Tuning a nanobody against a Streptomyces KTSC domain protein

The target is a small KTSC domain-containing protein from Streptomyces. Its site lies mostly on beta strands and adjoining loops, and mixes lysines and arginines with hydrophobic side chains.

Target sequence: MALSVSSDREWIIRNAKGRKFVYESAAEAFGELHEYGEGAVVLTREVYRGMFRTKPVTDWQEVAPPTATPEVEG

Starting nanobody: EVQLAESGGGLVEPGGSLRLSCAASGRTFSLIIMGWGRQAPGKQRELVATITIFGKTEYVDSVKGRFTISRDNAKNTVYLQMNSLKPEDTAVYYCNALTLGDDDDYDDSWGQGTQVTVSS

This is the structural model for those sequences.
Amino acid sequence: MALSVSSDREWIIRNAKGRKFVYESAAEAFGELHEYGEGAVVLTREVYRGMFRTKPVTDWQEVAPPTATPEVEG
Amino acid sequence: EVQLAESGGGLVEPGGSLRLSCAASGRTFSLIIMGWGRQAPGKQRELVATITIFGKTEYVDSVKGRFTISRDNAKNTVYLQMNSLKPEDTAVYYCNALTLGDDDDYDDSWGQGTQVTVSS
């Protein structure tokens, strides 16, 4: 059986100096973002992840901060 | 920018066990994955086990159930517990690290290797 191309996502915080810190999820990154000071952003990209190989598929994209539950006003 | 130092290799009888260690130094804040590869004489190097900084492990089928990879993030050290060793496990074992580089790509680093010999 041929396996599908395995895709995954990376989440990072990039600080104002450009240093990158890897997180397991957007939620984890946003939970720590306050520790990094002004200019830090949460970024994500799609990666190809084989058993022993990882390659970027997309460029880094900024992740929108989590929002409050949207209110639906009818 | 990451340097890797392996230890723990040696000569062991079939069915025996060894535990390999690999300490990473240098710019370790960008480590993503550490692992172990091996190269038998006349063969290509193959990765056999990996572990992410979040603890997710992967193994090739030939070592599943016999080898266990683990890491101590505080020490930037990865371990390979090798049980039920077979003559076909004889190889130089190399520590491997994957780091996220400043150019948004990955850097792949390998240690100098430690010999594991399984023989009667």

Numbering runs sequentially along each chain, without an antibody scheme. The structures and binding outcomes here are all computed, and none is measured. Each design is compared with its parent, the best design so far.

At the start, the binder's CDR1 meets target Arg19 and Val22, while CDR2 and the framework cover target Val22 to Glu24, Met51 and Phe52. CDR3 reaches from target Lys20 to Glu10, Arg45 and Pro56.

Against the starting parent, the design with Leu98Ala and Asp105Lys loses on predicted affinity. Both original CDR3 residues only graze the target, Leu98 at target Thr54 and Asp105 at target Pro56. The variant has no reliable pose, and such light contacts do not explain the loss.

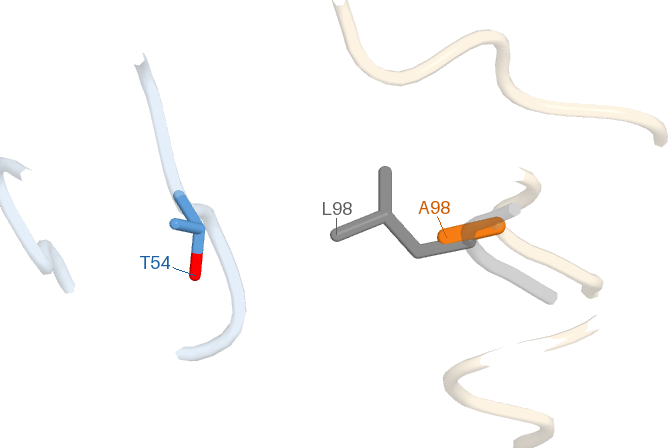
Leu98Ala beside target Thr54, with the old side chain gray, the new one orange and target residues blue. Throughout, dashed lines are the polar contacts of just the one model drawn; the discussion ignores those that don't recur across predictions.

When Phe29Gln, Thr50Tyr, Leu100Gln and Tyr106Lys are introduced, predicted binding declines. In the parent, Phe29 rests on target Arg19, Thr50 on target Phe52, and Leu100 on target Lys20 and Trp60. Tyr106 hydrogen-bonds to target Glu10 and Arg45 and lies against target Thr54, Lys55 and Pro56. No dependable pose emerges. Lost hydrophobic surface may contribute, but no single change can be blamed.

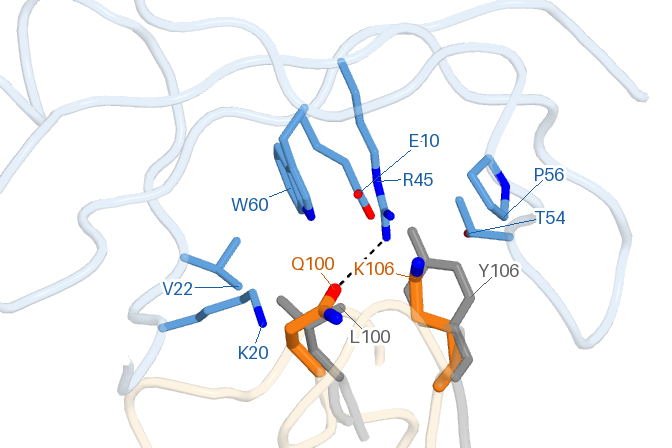
Tyr106Lys and Leu100Gln among target Glu10, Lys20, Arg45, Pro56 and Trp60.

With Phe29Gly and Lys56Ile, the binder is expected to bind much more tightly. Position 29 trades its ring contact with target Arg19 for a backbone-to-backbone hydrogen bond with target Val22. Flexible glycine plausibly lets CDR1 approach that strand. Position 56 has no consistent contact before or after. Elsewhere, binder Asn96 gains a hydrogen bond to target Arg53, binder Leu98 settles against the same arginine, and binder Glu58 reaches target Phe52. Both changes carry forward.

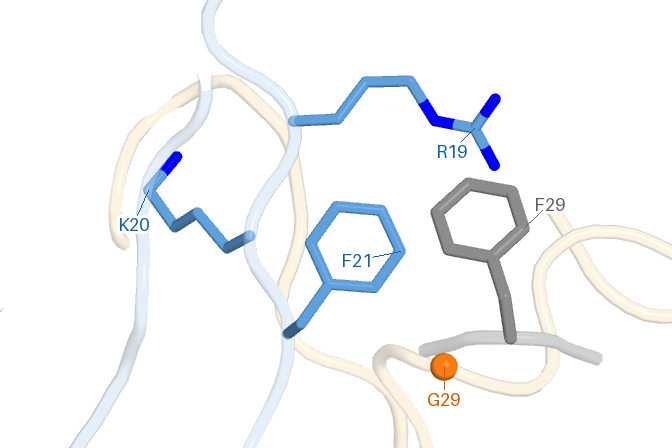
Phe29Gly near target Arg19, Lys20 and Phe21.

Ile32Val and Leu98Val make the modelled binder stickier toward the target. Position 32 still brushes target Glu10 and Val22, and position 98 still leans on target Arg53. Each side chain becomes smaller, but the unchanged contacts leave the gain unexplained. This design becomes the parent.

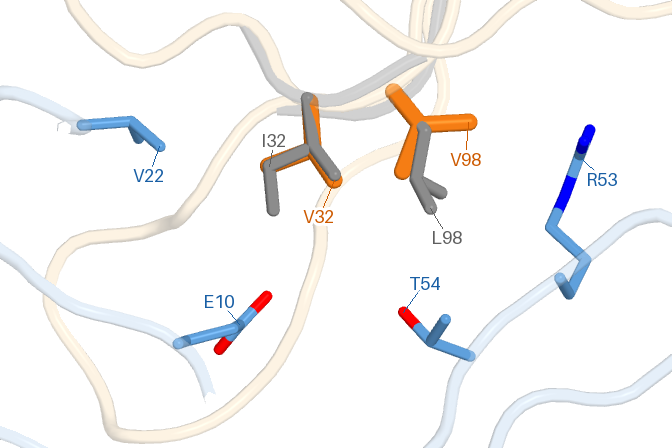
Ile32Val and Leu98Val with target Glu10, Val22, Arg53 and Thr54.

Taken together, Leu31Ile and Glu58Gly appear to disfavor predicted binding. Position 31 skims target Val22 either way, while glycine gives up most of Glu58's contact with target Met51 and Phe52. Binder Phe54 leaves target Val22 and Tyr23 for Arg49, which may cost more than is gained by binder Val32 meeting target Val22 and binder Ile33 meeting target Arg53. The parent stays.

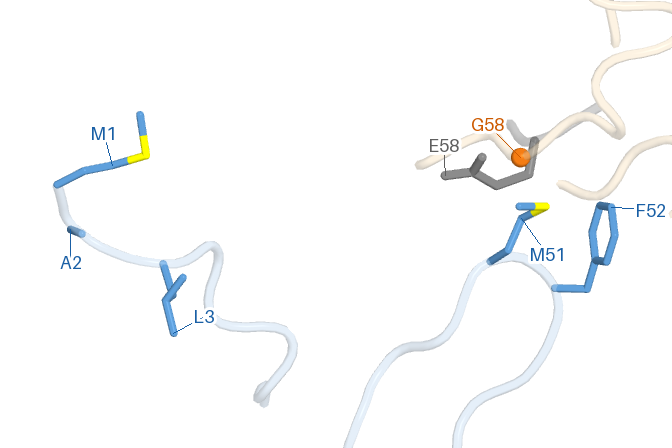
Glu58Gly near target Met51 and Phe52.

Against the parent, the Thr28Ile and Asp107Glu design has lower predicted affinity. Neither position touches the target consistently, before or after, so contacts offer no explanation. Both changes are dropped.

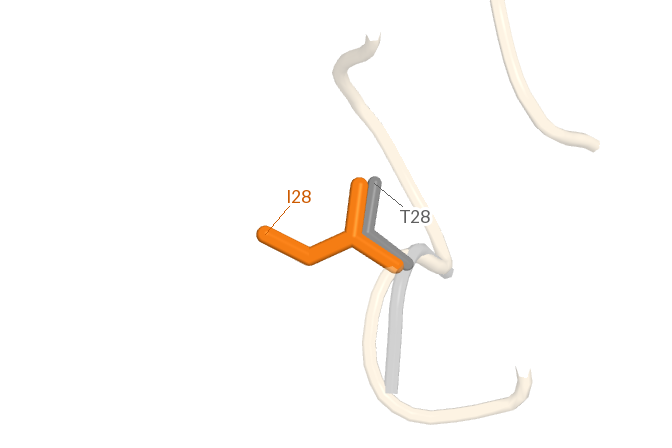
Thr28Ile, with no target residue close enough to draw.

When Val98Ile, Asp103Lys, Asp104Leu and Tyr106Trp enter the parent, predicted binding falls sharply. These changes disturb CDR3 where Val98 meets target Arg53, Asp103 and Asp104 form backbone hydrogen bonds with target Lys20 and Arg45, and Tyr106 bonds to target Glu10 and Thr54. Leucine removes a negative charge near target Asp59, but lysine adds a positive one near target Lys20, and tryptophan lacks tyrosine's hydroxyl. With no trustworthy pose, the cause stays open.

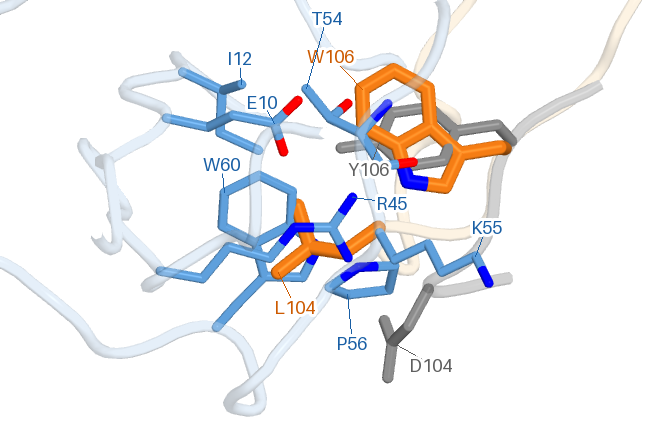
Tyr106Trp and Asp104Leu laid onto the parent's pose, with target Glu10, Arg45, Thr54, Pro56 and Trp60.

With Ile53Thr, Glu58Gly, Asp103Ser and Asp107Glu, the binder is expected to bind more tightly. Thr53 lets go of target Val22, Gly58 only grazes target Met51 and Phe52, Ser103 keeps the backbone hydrogen bond with target Lys20, and position 107 still has no steady partner. Binder Ser30 gains a hydrogen bond to the backbone of target Lys20, and binder Ile33 meets target Arg53. These gains may outweigh the losses, which include binder Leu100's contact with target Val22 and binder Tyr106's with target Lys55. All four changes carry forward. Two also appeared in losing designs, so a change cannot be judged by its group's result alone.

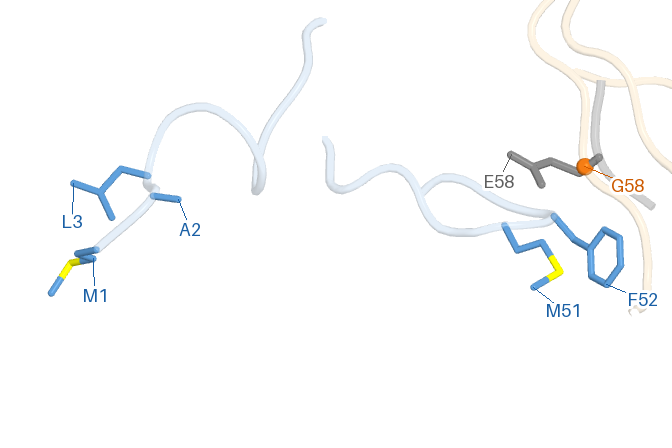
Glu58Gly with target Met51 and Phe52.

Thr52Ile and Asp108Leu render the binder far less sticky in the prediction. Ile52 presses more fully against target Arg49, and binder Thr50 gains a hydrogen bond to the backbone of target Met51. However, leucine cannot keep Asp108's salt bridge with target Arg53. Binder Leu47 and Asn96 also lose that arginine, and binder Ile56 loses the contact it has by now formed with target Arg49. The salt bridge may organize this whole patch.

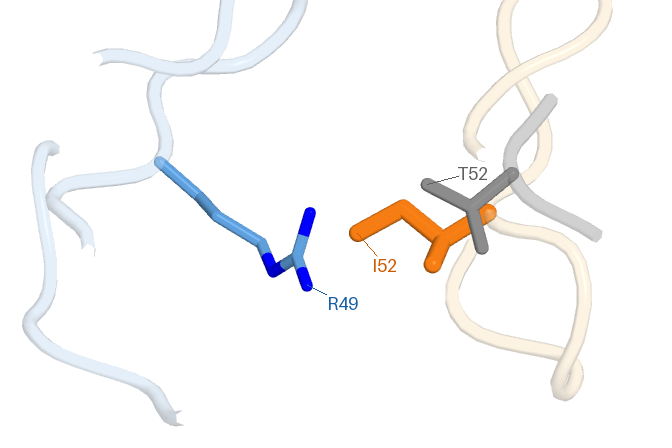
Thr52Ile beside target Arg49.

As a pair, Phe54Glu and Tyr106Ser appear strongly unfavorable for predicted binding. The parent's Phe54 spans target Val22, Tyr23 and Glu24, while its Tyr106 covers target Glu10, Thr54 and Pro56. Glutamate would put like charge near target Glu24, and serine is probably too short for tyrosine's hydrogen bonds to target Glu10 and Arg45. These are inferences, since the variant finds no convincing pose.

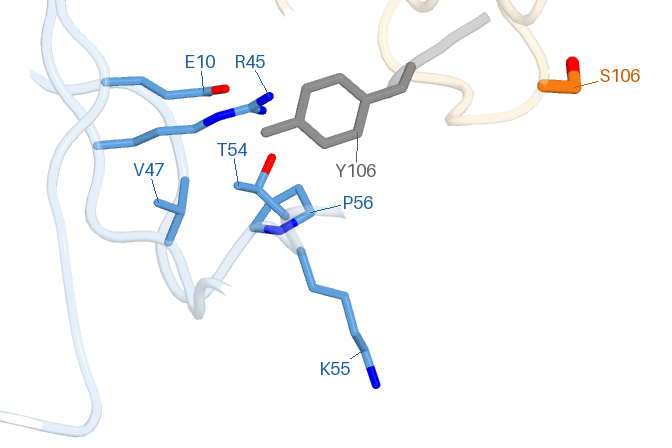
Tyr106Ser laid onto the parent's pose, with target Glu10, Arg45, Thr54 and Pro56.

Against the parent, the Ile33Thr and Asp108Asn design loses heavily on predicted affinity. Both positions lose hold of target Arg53. Again binder Leu47 and Asn96 release that arginine and binder Ile56 releases target Arg49, although binder Val60 gains target Phe52. Asparagine has aspartate's shape without its charge, so the repeated pattern suggests that the charge matters, though Thr33 may share the blame.

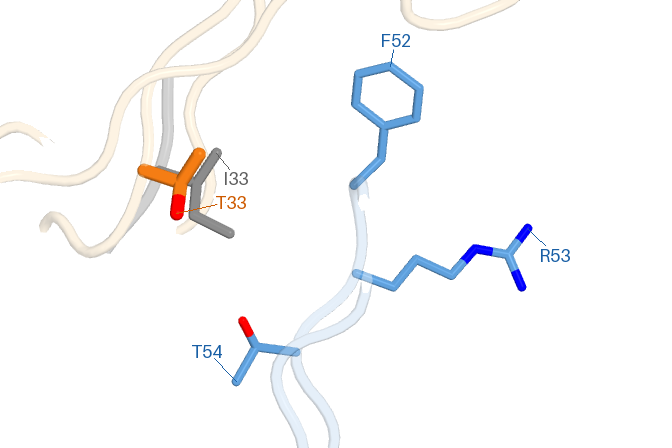
Ile33Thr near target Phe52, Arg53 and Thr54.

When Ile56Met and Gly101Trp are introduced, predicted binding drops steeply. Met56 keeps the contact with target Arg49. Trp101 retains backbone hydrogen bonding with target Lys20 and adds contact with target Arg19 and Phe21, while binder Asp104 is no longer close to the like charge of target Asp59. These contacts look favorable and do not explain the result. Replacing glycine might strain the loop.

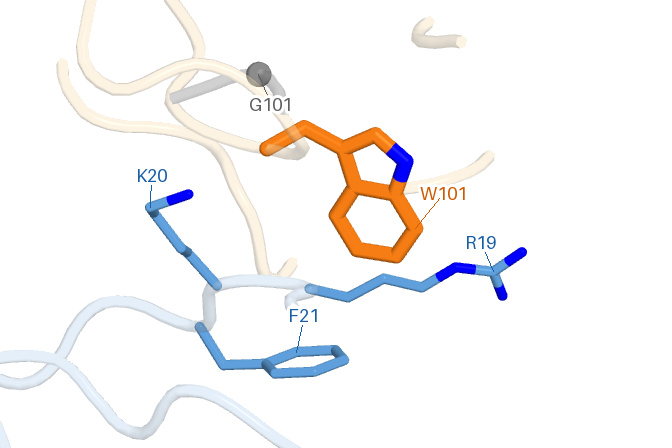
Gly101Trp beside target Arg19, Lys20 and Phe21.

With Ile33Leu and Ser103Asn, the binder is expected to bind less tightly. Leu33 merely brushes target Phe52 and Arg53, and Asn103 loses the backbone hydrogen bond with target Lys20. Binder Asp104 gains a salt bridge with that lysine and leaves target Asp59, but gives up its backbone bond with target Arg45. The new charge pair apparently does not repay the losses.

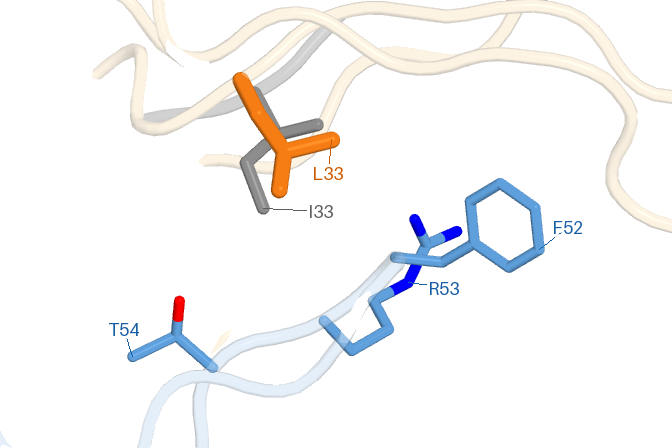
Ile33Leu near target Phe52, Arg53 and Thr54.

Ile56Arg and Gly58Glu leave the modelled binder about as sticky as before. Arg56 still lies against target Arg49 but brings a like charge, while Glu58 restores contact with target Met51 and Phe52. The effects may cancel, or both may be small. The parent is kept.

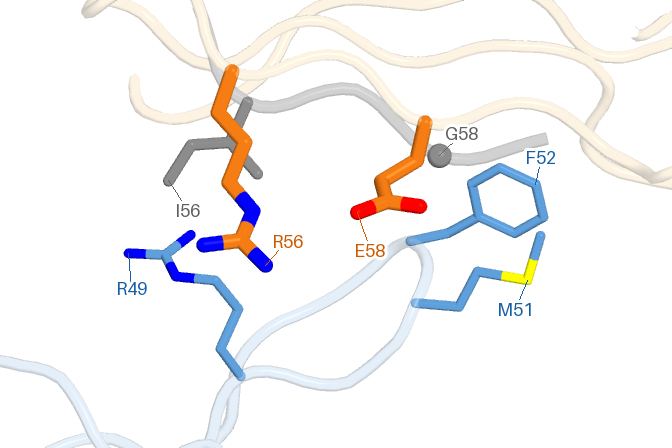
Ile56Arg and Gly58Glu with target Arg49, Met51 and Phe52.

Taken together, Phe54Ser, Tyr59Asn, Ser103Gly and Tyr106Met appear to weaken predicted binding greatly, and no reliable pose results. In the parent, Tyr59 only skims target Met51 and Phe52, and Ser103 has a backbone bond with target Lys20. The likelier cost is again the removal of both rings, Phe54 over target Val22 to Glu24 and Tyr106 beside target Glu10 and Pro56.

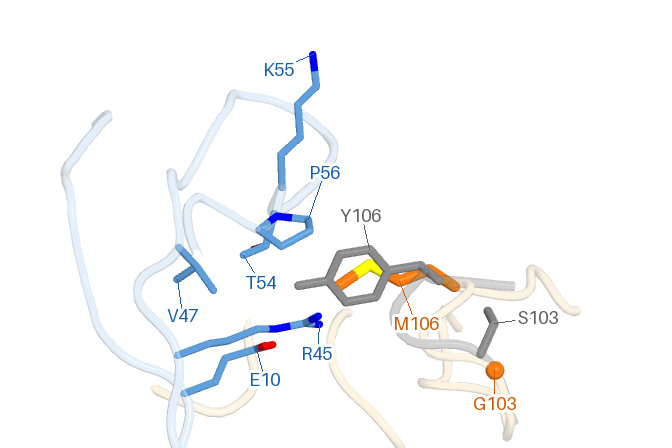
Tyr106Met and Ser103Gly laid onto the parent's pose, with target Glu10, Arg45, Thr54 and Pro56.

Against the parent, the Ser103Val and Tyr106Phe design falls far behind on predicted affinity. Phe106 stays against target Glu10 and Pro56, but without a hydroxyl it loses the hydrogen bonds to target Glu10 and Arg45, and it also leaves target Thr54. Val103 loses the backbone bond with target Lys20. Binder Leu100 regains target Val22, yet added hydrophobic contact seems a poor substitute for these polar links.

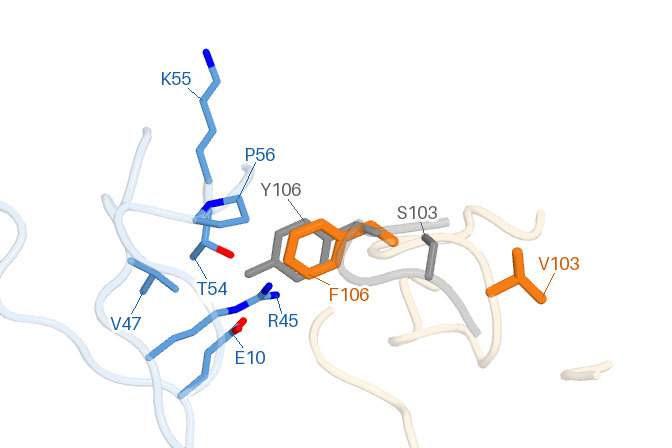
Tyr106Phe and Ser103Val with target Glu10, Arg45, Thr54 and Pro56.

The best design overall carries Phe29Gly, Ile32Val, Ile53Thr, Lys56Ile, Glu58Gly, Leu98Val, Asp103Ser and Asp107Glu. It has a confidently modelled interface and is predicted to bind far better than the start.

Final nanobody: EVQLAESGGGLVEPGGSLRLSCAASGRTGSLVIMGWGRQAPGKQRELVATITTFGITGYVDSVKGRFTISRDNAKNTVYLQMNSLKPEDTAVYYCNAVTLGDSDDYEDSWGQGTQVTVSS

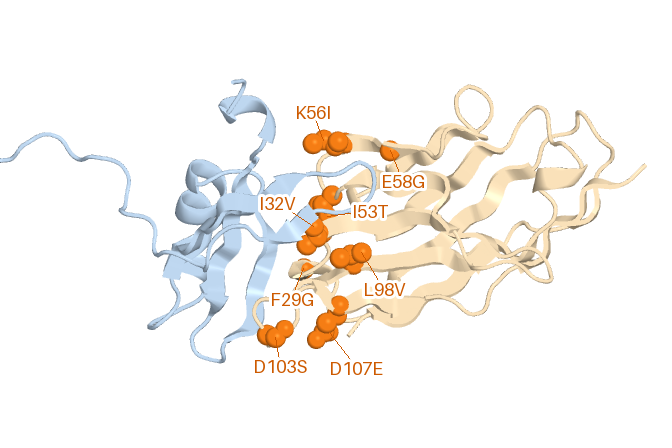
The final complex, with the target pale blue, the binder pale orange and side chains that differ from the start as orange spheres.

The predictions favor a binder that hydrogen-bonds along the target's Lys20 to Val22 strand, using glycine at binder positions 29 and 101, serine at 30, and a small polar residue such as serine at 103. Around target Arg53, they favor a negative charge at binder position 108, asparagine at 96, and branched hydrophobic side chains in Leu47, Ile33 and Val98. They also favor keeping binder Phe54 over target Val22 to Glu24, Leu100 against target Lys20 and Trp60, and Tyr106, with its hydroxyl, between target Glu10 and Arg45. Binder positions 56 and 58 seem more tolerant.

The changes to avoid are neutralizing binder Asp108, replacing Tyr106 or Phe54, and adding bulk at 101 or 103. Each came with other changes, so these remain inferences, but every design containing one is predicted to bind less well than its parent.